Engineer: Which surface of the target, an OsmC family peroxiredoxin from Gemmatimonadota, does this nanobody cover?

Target: MPEGVVSPHPIVVVWEGGKRYRGGLPGGPTLLVDGDRVVGPSPVDGLIVALGSCSAIDLVEILEKRRTPATSLEVQVEFSRALTPPRRLTEAHLRFTVATASELHHVERAVQLSFEKYCSVATSLAPDVQLSWSVEIREPTSAQGPG

Starting nanobody: EVQLQASGGGLVQAGGSLRLSCAASGRTDSIYVMAWFRQAPGKEREFVTAISWLDDSTSYTDSVKGRFTISRDNAKNTVYLEMNSLKPEDTAVYYCATSTYHIVRGADSESRYNYWGQGTQVTVSS

Computed backbone of the complex, before any changes:
């Protein structure tokens, strides 16, 4: 039996016609998804964006704590879906490209730690979803990442 | 390109031991995981063991736990498989494989491995 804390407010997802949906906390910022990918990413795209951003948040925070902040970060997520309905996510590979003064080993350890302990999105995926990652380091710029 | 050369196979009596080697050459800076798979006659190829280049963590299929040990030599880009207490059901062609990705889950899946060696025959007689 799972134990946890009930969110004090529901996420609300509102149909706006066609395959377009807008969701968020009441009164807060919203996310638009579109099953046709015309005016927004699809729901599966949203899952992939959540996976990439959740692990990226951990990496950025860890590098800040090491005093080697990221001055840029991009995560490319390659993924596969089953051939038959419901065409579930079967695997994802995350390629982190990060500009930092940190050494490669420390960045790799940070990403590893995110997947082991901190990335709630990754740990919420079905356990048979294959996950892998790689890291490329770039030289930092004089400016820190977007503000 | 990574090239893999597996060696060390042979004929051994049940209860005996063998040590397999897999030497990597070429673009070895892209190796993150190395693994052994095996294929017995008439059967599908199956996962045996893997080792991560990041932290030397290992995984093993249940049927070899406690009998097989994977290890590596960073200086030589070589992986070893120590096989002890061999049984006739261990008879197979043993393949080494490498992944160019760090694997979070799915190390036992062939699809995670980009480069494969030719294999080395292990035969365990009763």
């Amino acid at each position: 039996m799972p134990e946890g804390v009930v969110s004090p407010h529901p996420i609300v997802v509102v149909w706006e016609g066609g395959k377009r949906y807008r969701g968020g906390l009441p009164g807060g910022p919203t996310l638009l998804v579109d099953g046709d990918r015309v005016v927004g990413p699809s729901p599966v795209d949203g899952l992939i964006v959540a996976l990439g951003s959740c692990s990226a948040i951990d990496l950025v925070e860890i590098l800040e704590k090491r005093r080697t902040p990221a001055t840029s970060l991009e995560v490319q997520v390659e993924f596969s879906r089953a051939l038959t309905p419901p065409r579930r996510l079967t695997e994802a590979h995350l390629r982190f490209t990060v500009a930092t003064a940190s050494e490669l080993h420390h960045v790799e350890r940070a990403v590893q730690l995110s997947f082991e302990k901190y990335c709630s999105v990754a740990t919420s995926l079905a356990p048979d979803v294959q996950l892998s990652w790689s890291v490329e380091i770039r030289e930092p710029t004089s400016a820190q990442g977007p503000g | 390109e990574v090239q893999l050369q597996a060696s060390g196979g042979g004929l051994v009596q049940a209860g005996g031991s063998l040590r397999l080697s897999c030497a990597a050459s070429g673009r070895t800076d892209s190796i993150y995981v190395m693994a052994w798979f095996r294929q017995a006659p008439g059967k599908e190829r199956e996962f045996v063991t893997a080792i991560s280049w990041l932290d030397d963590s290992t995984s093993y299929t249940d049927s070899v736990k406690g009998r097989f040990t994977i290890s590596r030599d960073n200086a030589k880009n070589t992986v070893y498989l120590e096989m002890n207490s061999l049984k006739p059901e261990d008879t197979a062609v043993y393949y080494c494989a490498t992944s160019t990705y760090h694997i979070v889950r799915g190390a036992d899946s062939e699809s995670r491995y980009n480069y494969w060696g030719q294999g080395t025959q292990v035969t365990v007689s009763s």

Analyst: A helix face, the neighbouring strands and a connecting loop. All structures and outcomes here are computed, not measured, with each effect based on a prediction model's assessment of the interface. Numbering runs sequentially along each chain, without an antibody scheme.

Engineer: The mutations are all in the binder. What do Arg105 to Trp and Gly106 to Met do in CDR3?

Analyst: The mutant ranks lower than the start. Neither design is placed reliably on the target, so contacts cannot explain why.

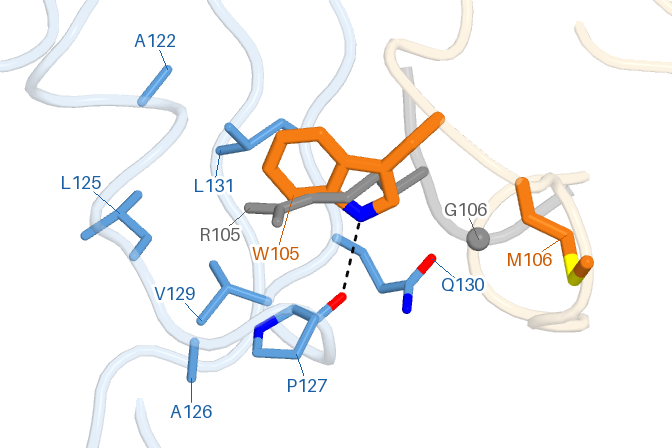
Arg105 to Trp and Gly106 to Met with target Pro127, Gln130 and Leu131, showing old side chains in gray, new in orange and target residues in blue. In every panel, a dashed line is a polar contact in that particular model; the discussion ignores those that don't recur across predictions.

Engineer: And Tyr101 to His, His102 to Asn and Ser109 to Lys, also in CDR3?

Analyst: Predicted binding is greatly improved, making this the running best. A defined pose appears: His101 rests against target Ser132, Trp133 and Ser134, Asn102 hydrogen-bonds backbone to backbone with target Trp133, and Lys109 meets target Gln130. Pairing with the strand may anchor CDR3, though no single mutation can be credited.

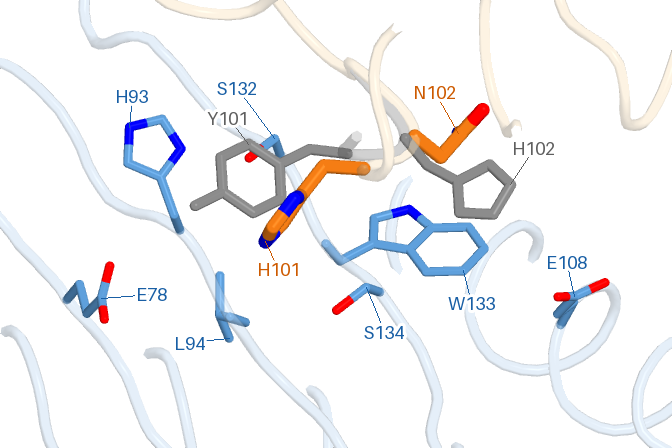
Tyr101 to His and His102 to Asn with target Ser132, Trp133 and Ser134.

Engineer: What about Thr58 to Lys in CDR2, with Val104 to Ile in CDR3?

Analyst: Predicted binding is essentially unchanged, so neither is kept. Position 58 makes no lasting contact either way. Like valine, Ile104 lies against target Phe115 and Leu131 and bonds to the Leu131 backbone. It also reaches target Trp133, without evident benefit.

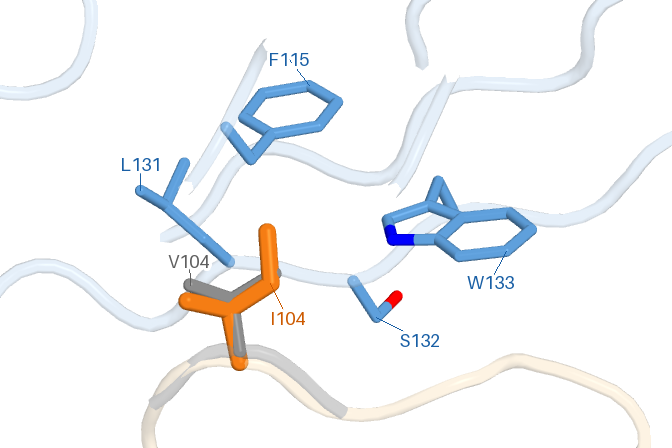
Val104 to Ile with target Phe115, Leu131 and Trp133.

Engineer: Suppose Val104 to Ile comes with Asp55 to Ser and Lys109 to Ser?

Analyst: That ranks far lower than the running best, with no dependable pose. In CDR2, Asp55 hydrogen-bonds to target Gln112, despite the like charge of target Glu116 nearby, while Lys109 contacts target Gln130. Since Ile104 was tolerated before, the serines are the likelier cause.

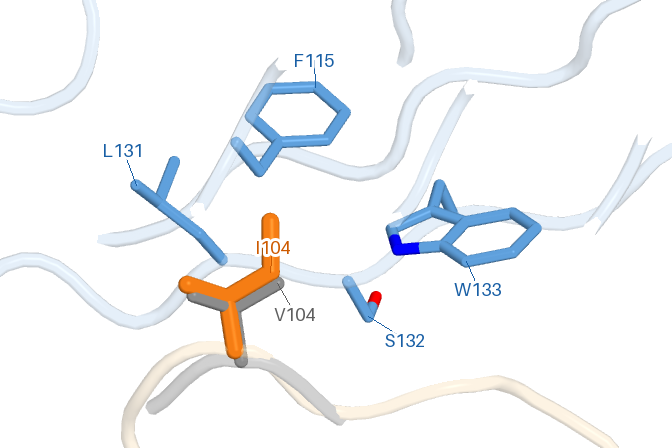
Val104 to Ile with target Phe115 and Leu131.

Engineer: How do Leu54 to Tyr in CDR2 and Arg105 to Glu fare?

Analyst: Predicted binding is sharply reduced, and the placement becomes uncertain. In the running best, Leu54 sits against target Glu108 and Trp133. Arg105 pairs with the target Leu131 backbone and hydrogen-bonds to the backbone of target Ala122 and Ala126. Glutamate's side chain cannot donate such bonds, which may contribute.

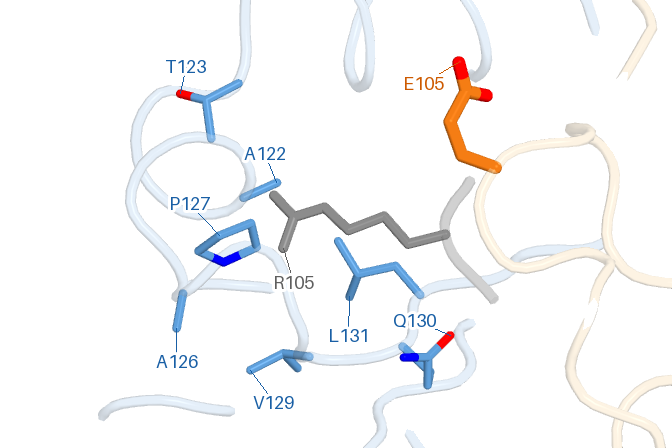
Arg105 to Glu, laid onto the earlier design's pose, with target Ala122, Ala126 and Leu131.

Engineer: And Leu54 to Glu with Arg105 to Tyr?

Analyst: This also ranks far lower, without a trustworthy pose. Glu54 would bring negative charge beside target Glu108, and tyrosine lacks arginine's spread of hydrogen-bond donors. Either could be responsible.

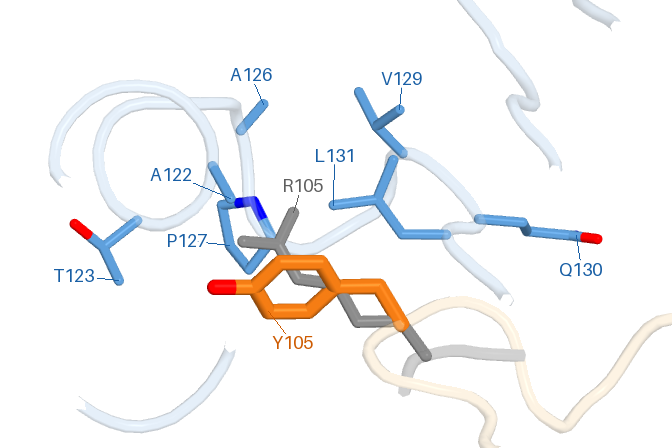
Arg105 to Tyr with target Ala122, Ala126 and Pro127.

Engineer: What happens with Val104 to Trp and Gly106 to Thr?

Analyst: Predicted binding is much reduced, and the pose is lost. Tryptophan may be too bulky for valine's place against target Phe115 and Leu131. Gly106 only grazes target Gln130, but threonine could alter the loop's shape.

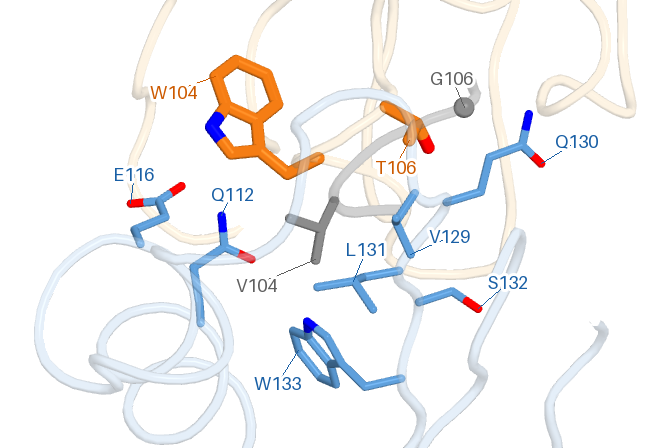
Val104 to Trp and Gly106 to Thr with target Gln130, Leu131 and Trp133.

Engineer: Take Tyr32 to Gln in CDR1, plus Thr100 to Trp and Asn102 to Ser.

Analyst: The mutant ranks far lower and has no clear placement. It replaces Tyr32, which hydrogen-bonds to target Glu108 and the Val135 backbone, and Asn102, which lies along target Trp133. Thr100 merely brushes target Ser134. Their effects cannot be separated.

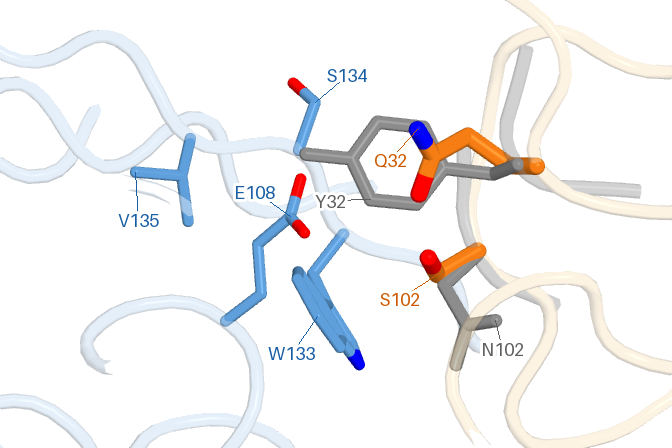
Tyr32 to Gln and Asn102 to Ser with target Glu108, Trp133 and Val135.

Engineer: What about His101 to Tyr, Arg105 to Gly and Arg112 to Ala?

Analyst: Predicted binding is heavily reduced, with no settled pose. Gone are His101 against the target strand, the Arg105 side chain that grips the target loop, and Arg112, with its salt bridge to target Glu91 and hydrogen bond to target His93. Any of these losses could matter.

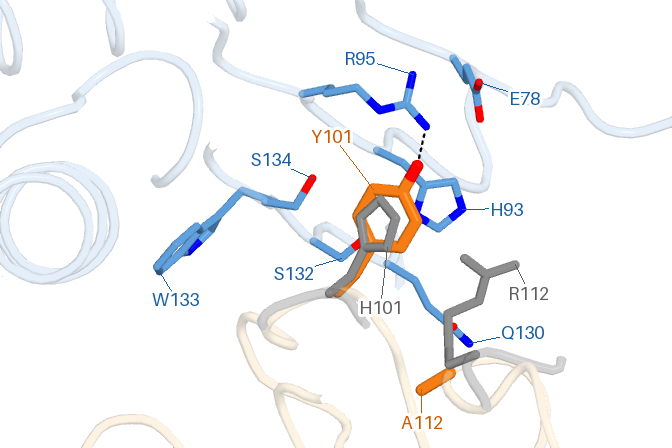
His101 to Tyr and Arg112 to Ala with target His93, Ser132 and Trp133.

Engineer: And Asp55 to Leu, Asn102 to Tyr and Gly106 to Ser?

Analyst: These rank far lower, and the model cannot place the binder reliably. Leucine cannot reproduce Asp55's hydrogen bond to target Gln112, and Tyr102 may fit poorly beside target Trp133. Ser106's part is unclear.

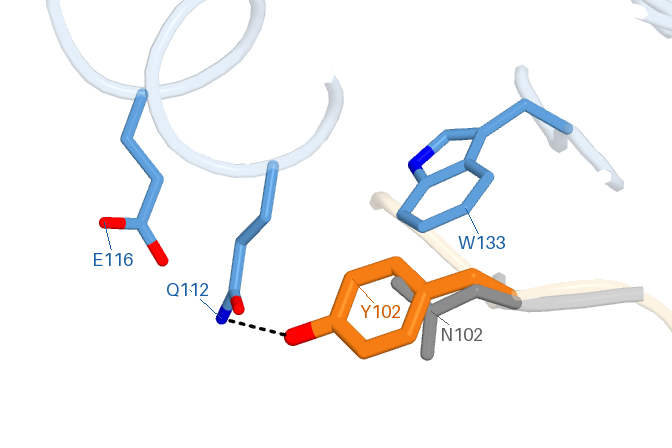
Asn102 to Tyr with target Gln112, Glu116 and Trp133.

Engineer: How about Tyr32 to Arg with Ala107 to Ile?

Analyst: Predicted binding is improved, and this becomes the running best. Arg32 trades tyrosine's hydrogen bonds and ring contacts for a salt bridge with target Glu108. Leu54 gains contact with target Arg109 and Gln112, and His101 leaves target Ser132 through Ser134 to hydrogen-bond with target His93. The charge pairing plausibly helps, although Ile107, which has no persistent contact, could act through CDR3's shape.

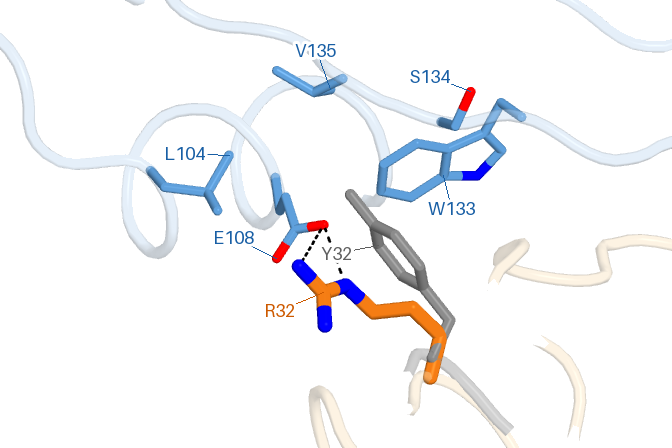
Tyr32 to Arg with target Glu108, Trp133 and Val135.

Engineer: What do Gly106 to Pro and Arg112 to Met do?

Analyst: The mutant ranks higher and takes over as the running best. Both new side chains nestle against target Gln130, though Arg112's salt bridge to target Glu91 and hydrogen bond to target Ser132 disappear. Binder Ser111 now hydrogen-bonds to Gln130, and Arg105 exchanges its bond to target Ala122 for bonds to the Pro127 and Val129 backbone. Proline may stiffen CDR3 in a suitable shape.

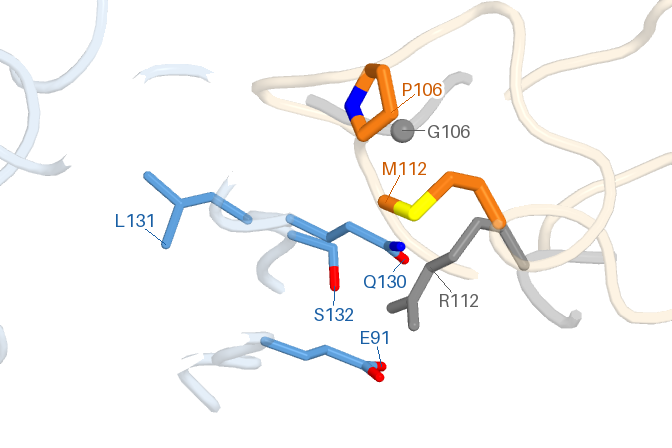
Arg112 to Met and Gly106 to Pro with target Glu91, Gln130 and Ser132.

Engineer: And Leu54 to Thr with Val104 to Leu?

Analyst: Predicted binding is reduced. Leu104 keeps valine's contacts, but Thr54 only skims target Glu108, Arg109 and Gln112 and misses target Trp133. Asn102 also loses the hydrogen bond it makes to Glu108 in the running best. Thinner contact at position 54 seems the likelier explanation.

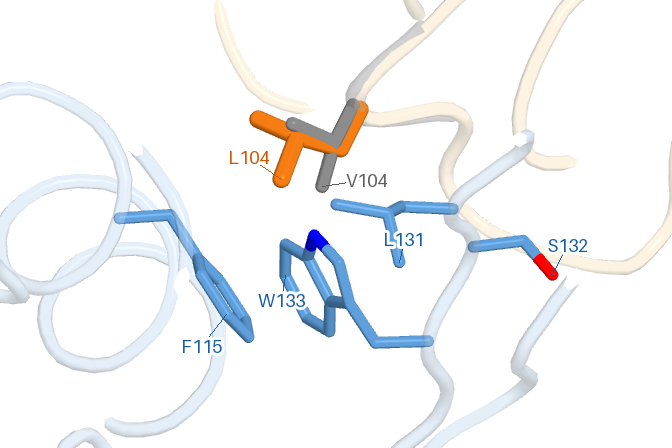
Val104 to Leu with target Phe115 and Leu131.

Engineer: What about Leu54 to Gly and Asn102 to Asp?

Analyst: That ranks far lower, leaving no reliable pose. Glycine removes the side chain lying against the target helix, and aspartate probably turns the hydrogen bond with target Glu108 into repulsion.

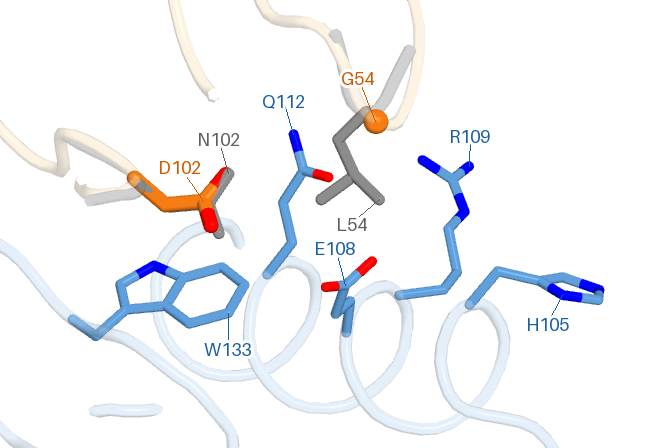
Asn102 to Asp and Leu54 to Gly with target Glu108, Arg109 and Trp133.

Engineer: How do Arg32 to Tyr, Asn102 to His and Met112 to Ala compare?

Analyst: Predicted binding is greatly reduced, although a pose survives. His102 preserves asparagine's contacts. However, Tyr32 hardly reaches target Glu108, and Ala112 hardly reaches target Gln130. Arg105 and Pro106 gain backbone-mediated bonds to Gln130, but Ser111 loses its bond there, Arg105 releases target Val129, and Leu54 leaves Glu108. The missing salt bridge and looser packing may together explain the drop.

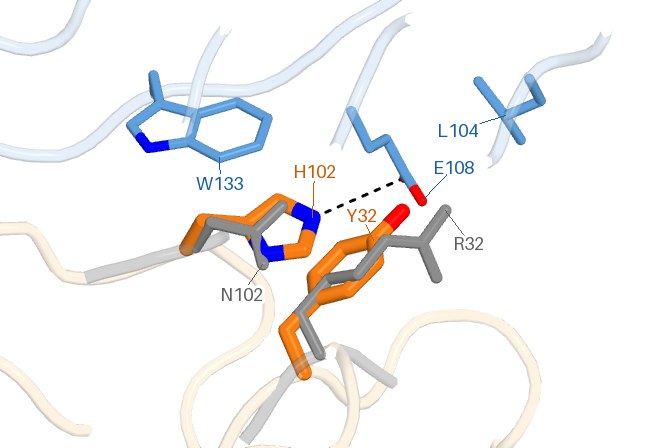
Asn102 to His and Arg32 to Tyr with target Glu108 and Trp133.

Engineer: And Leu54 to Phe with Asn102 to Glu?

Analyst: The mutant ranks far lower, and its placement is uncertain. An acid at position 102 again risks repelling target Glu108, while phenylalanine may not suit leucine's niche.

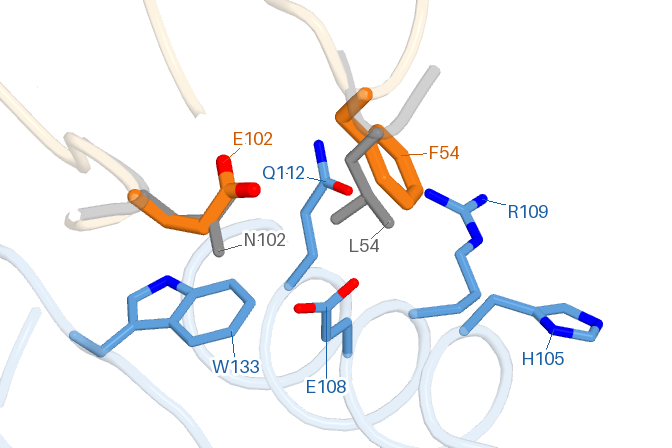
Leu54 to Phe and Asn102 to Glu with target Glu108, Gln112 and Trp133.

Engineer: Which design is best overall?

Analyst: The one carrying Arg32, His101, Asn102, Pro106, Ile107, Lys109 and Met112. It ranks far higher than the start, though its predicted interface is only moderately confident.

Final nanobody: EVQLQASGGGLVQAGGSLRLSCAASGRTDSIRVMAWFRQAPGKEREFVTAISWLDDSTSYTDSVKGRFTISRDNAKNTVYLEMNSLKPEDTAVYYCATSTHNIVRPIDKESMYNYWGQGTQVTVSS

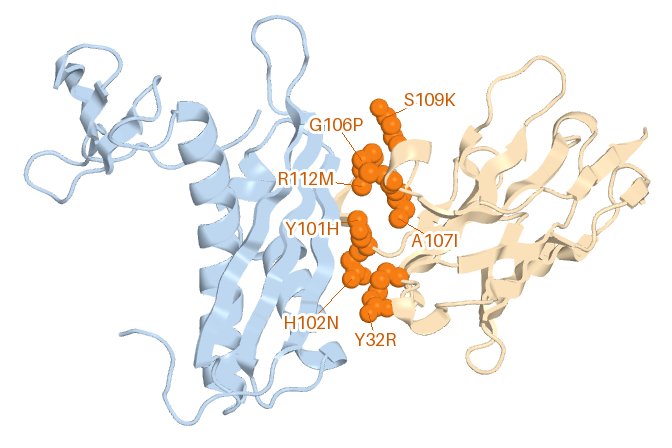
The whole final complex, with the target pale blue, the binder pale orange and side chains that differ from the start as orange spheres.

Engineer: So what does this target want from a binder?

Analyst: The predictions favor a CDR3 whose backbone pairs with target Leu131 and Trp133. Along it, they favor His101 bonding to target His93, a neutral hydrogen-bonding residue like Asn102 near target Glu108, and a modest aliphatic side chain at position 104 against target Phe115. Arg105 supplies donors to the target loop's backbone, while Pro106, Ser111 and Met112 surround target Gln130.

On the target helix, they favor positive Arg32 opposite Glu108, hydrophobic Leu54 against Glu108, Arg109, Gln112 and Trp133, and acidic Asp55, which forms a salt bridge with Arg109 and a hydrogen bond with Gln112.

They disfavor acids at binder positions 54 and 102, tryptophan at 104, and replacing Leu54, Asp55 or Arg105. Since every mutant combines mutations, each individual preference remains an inference.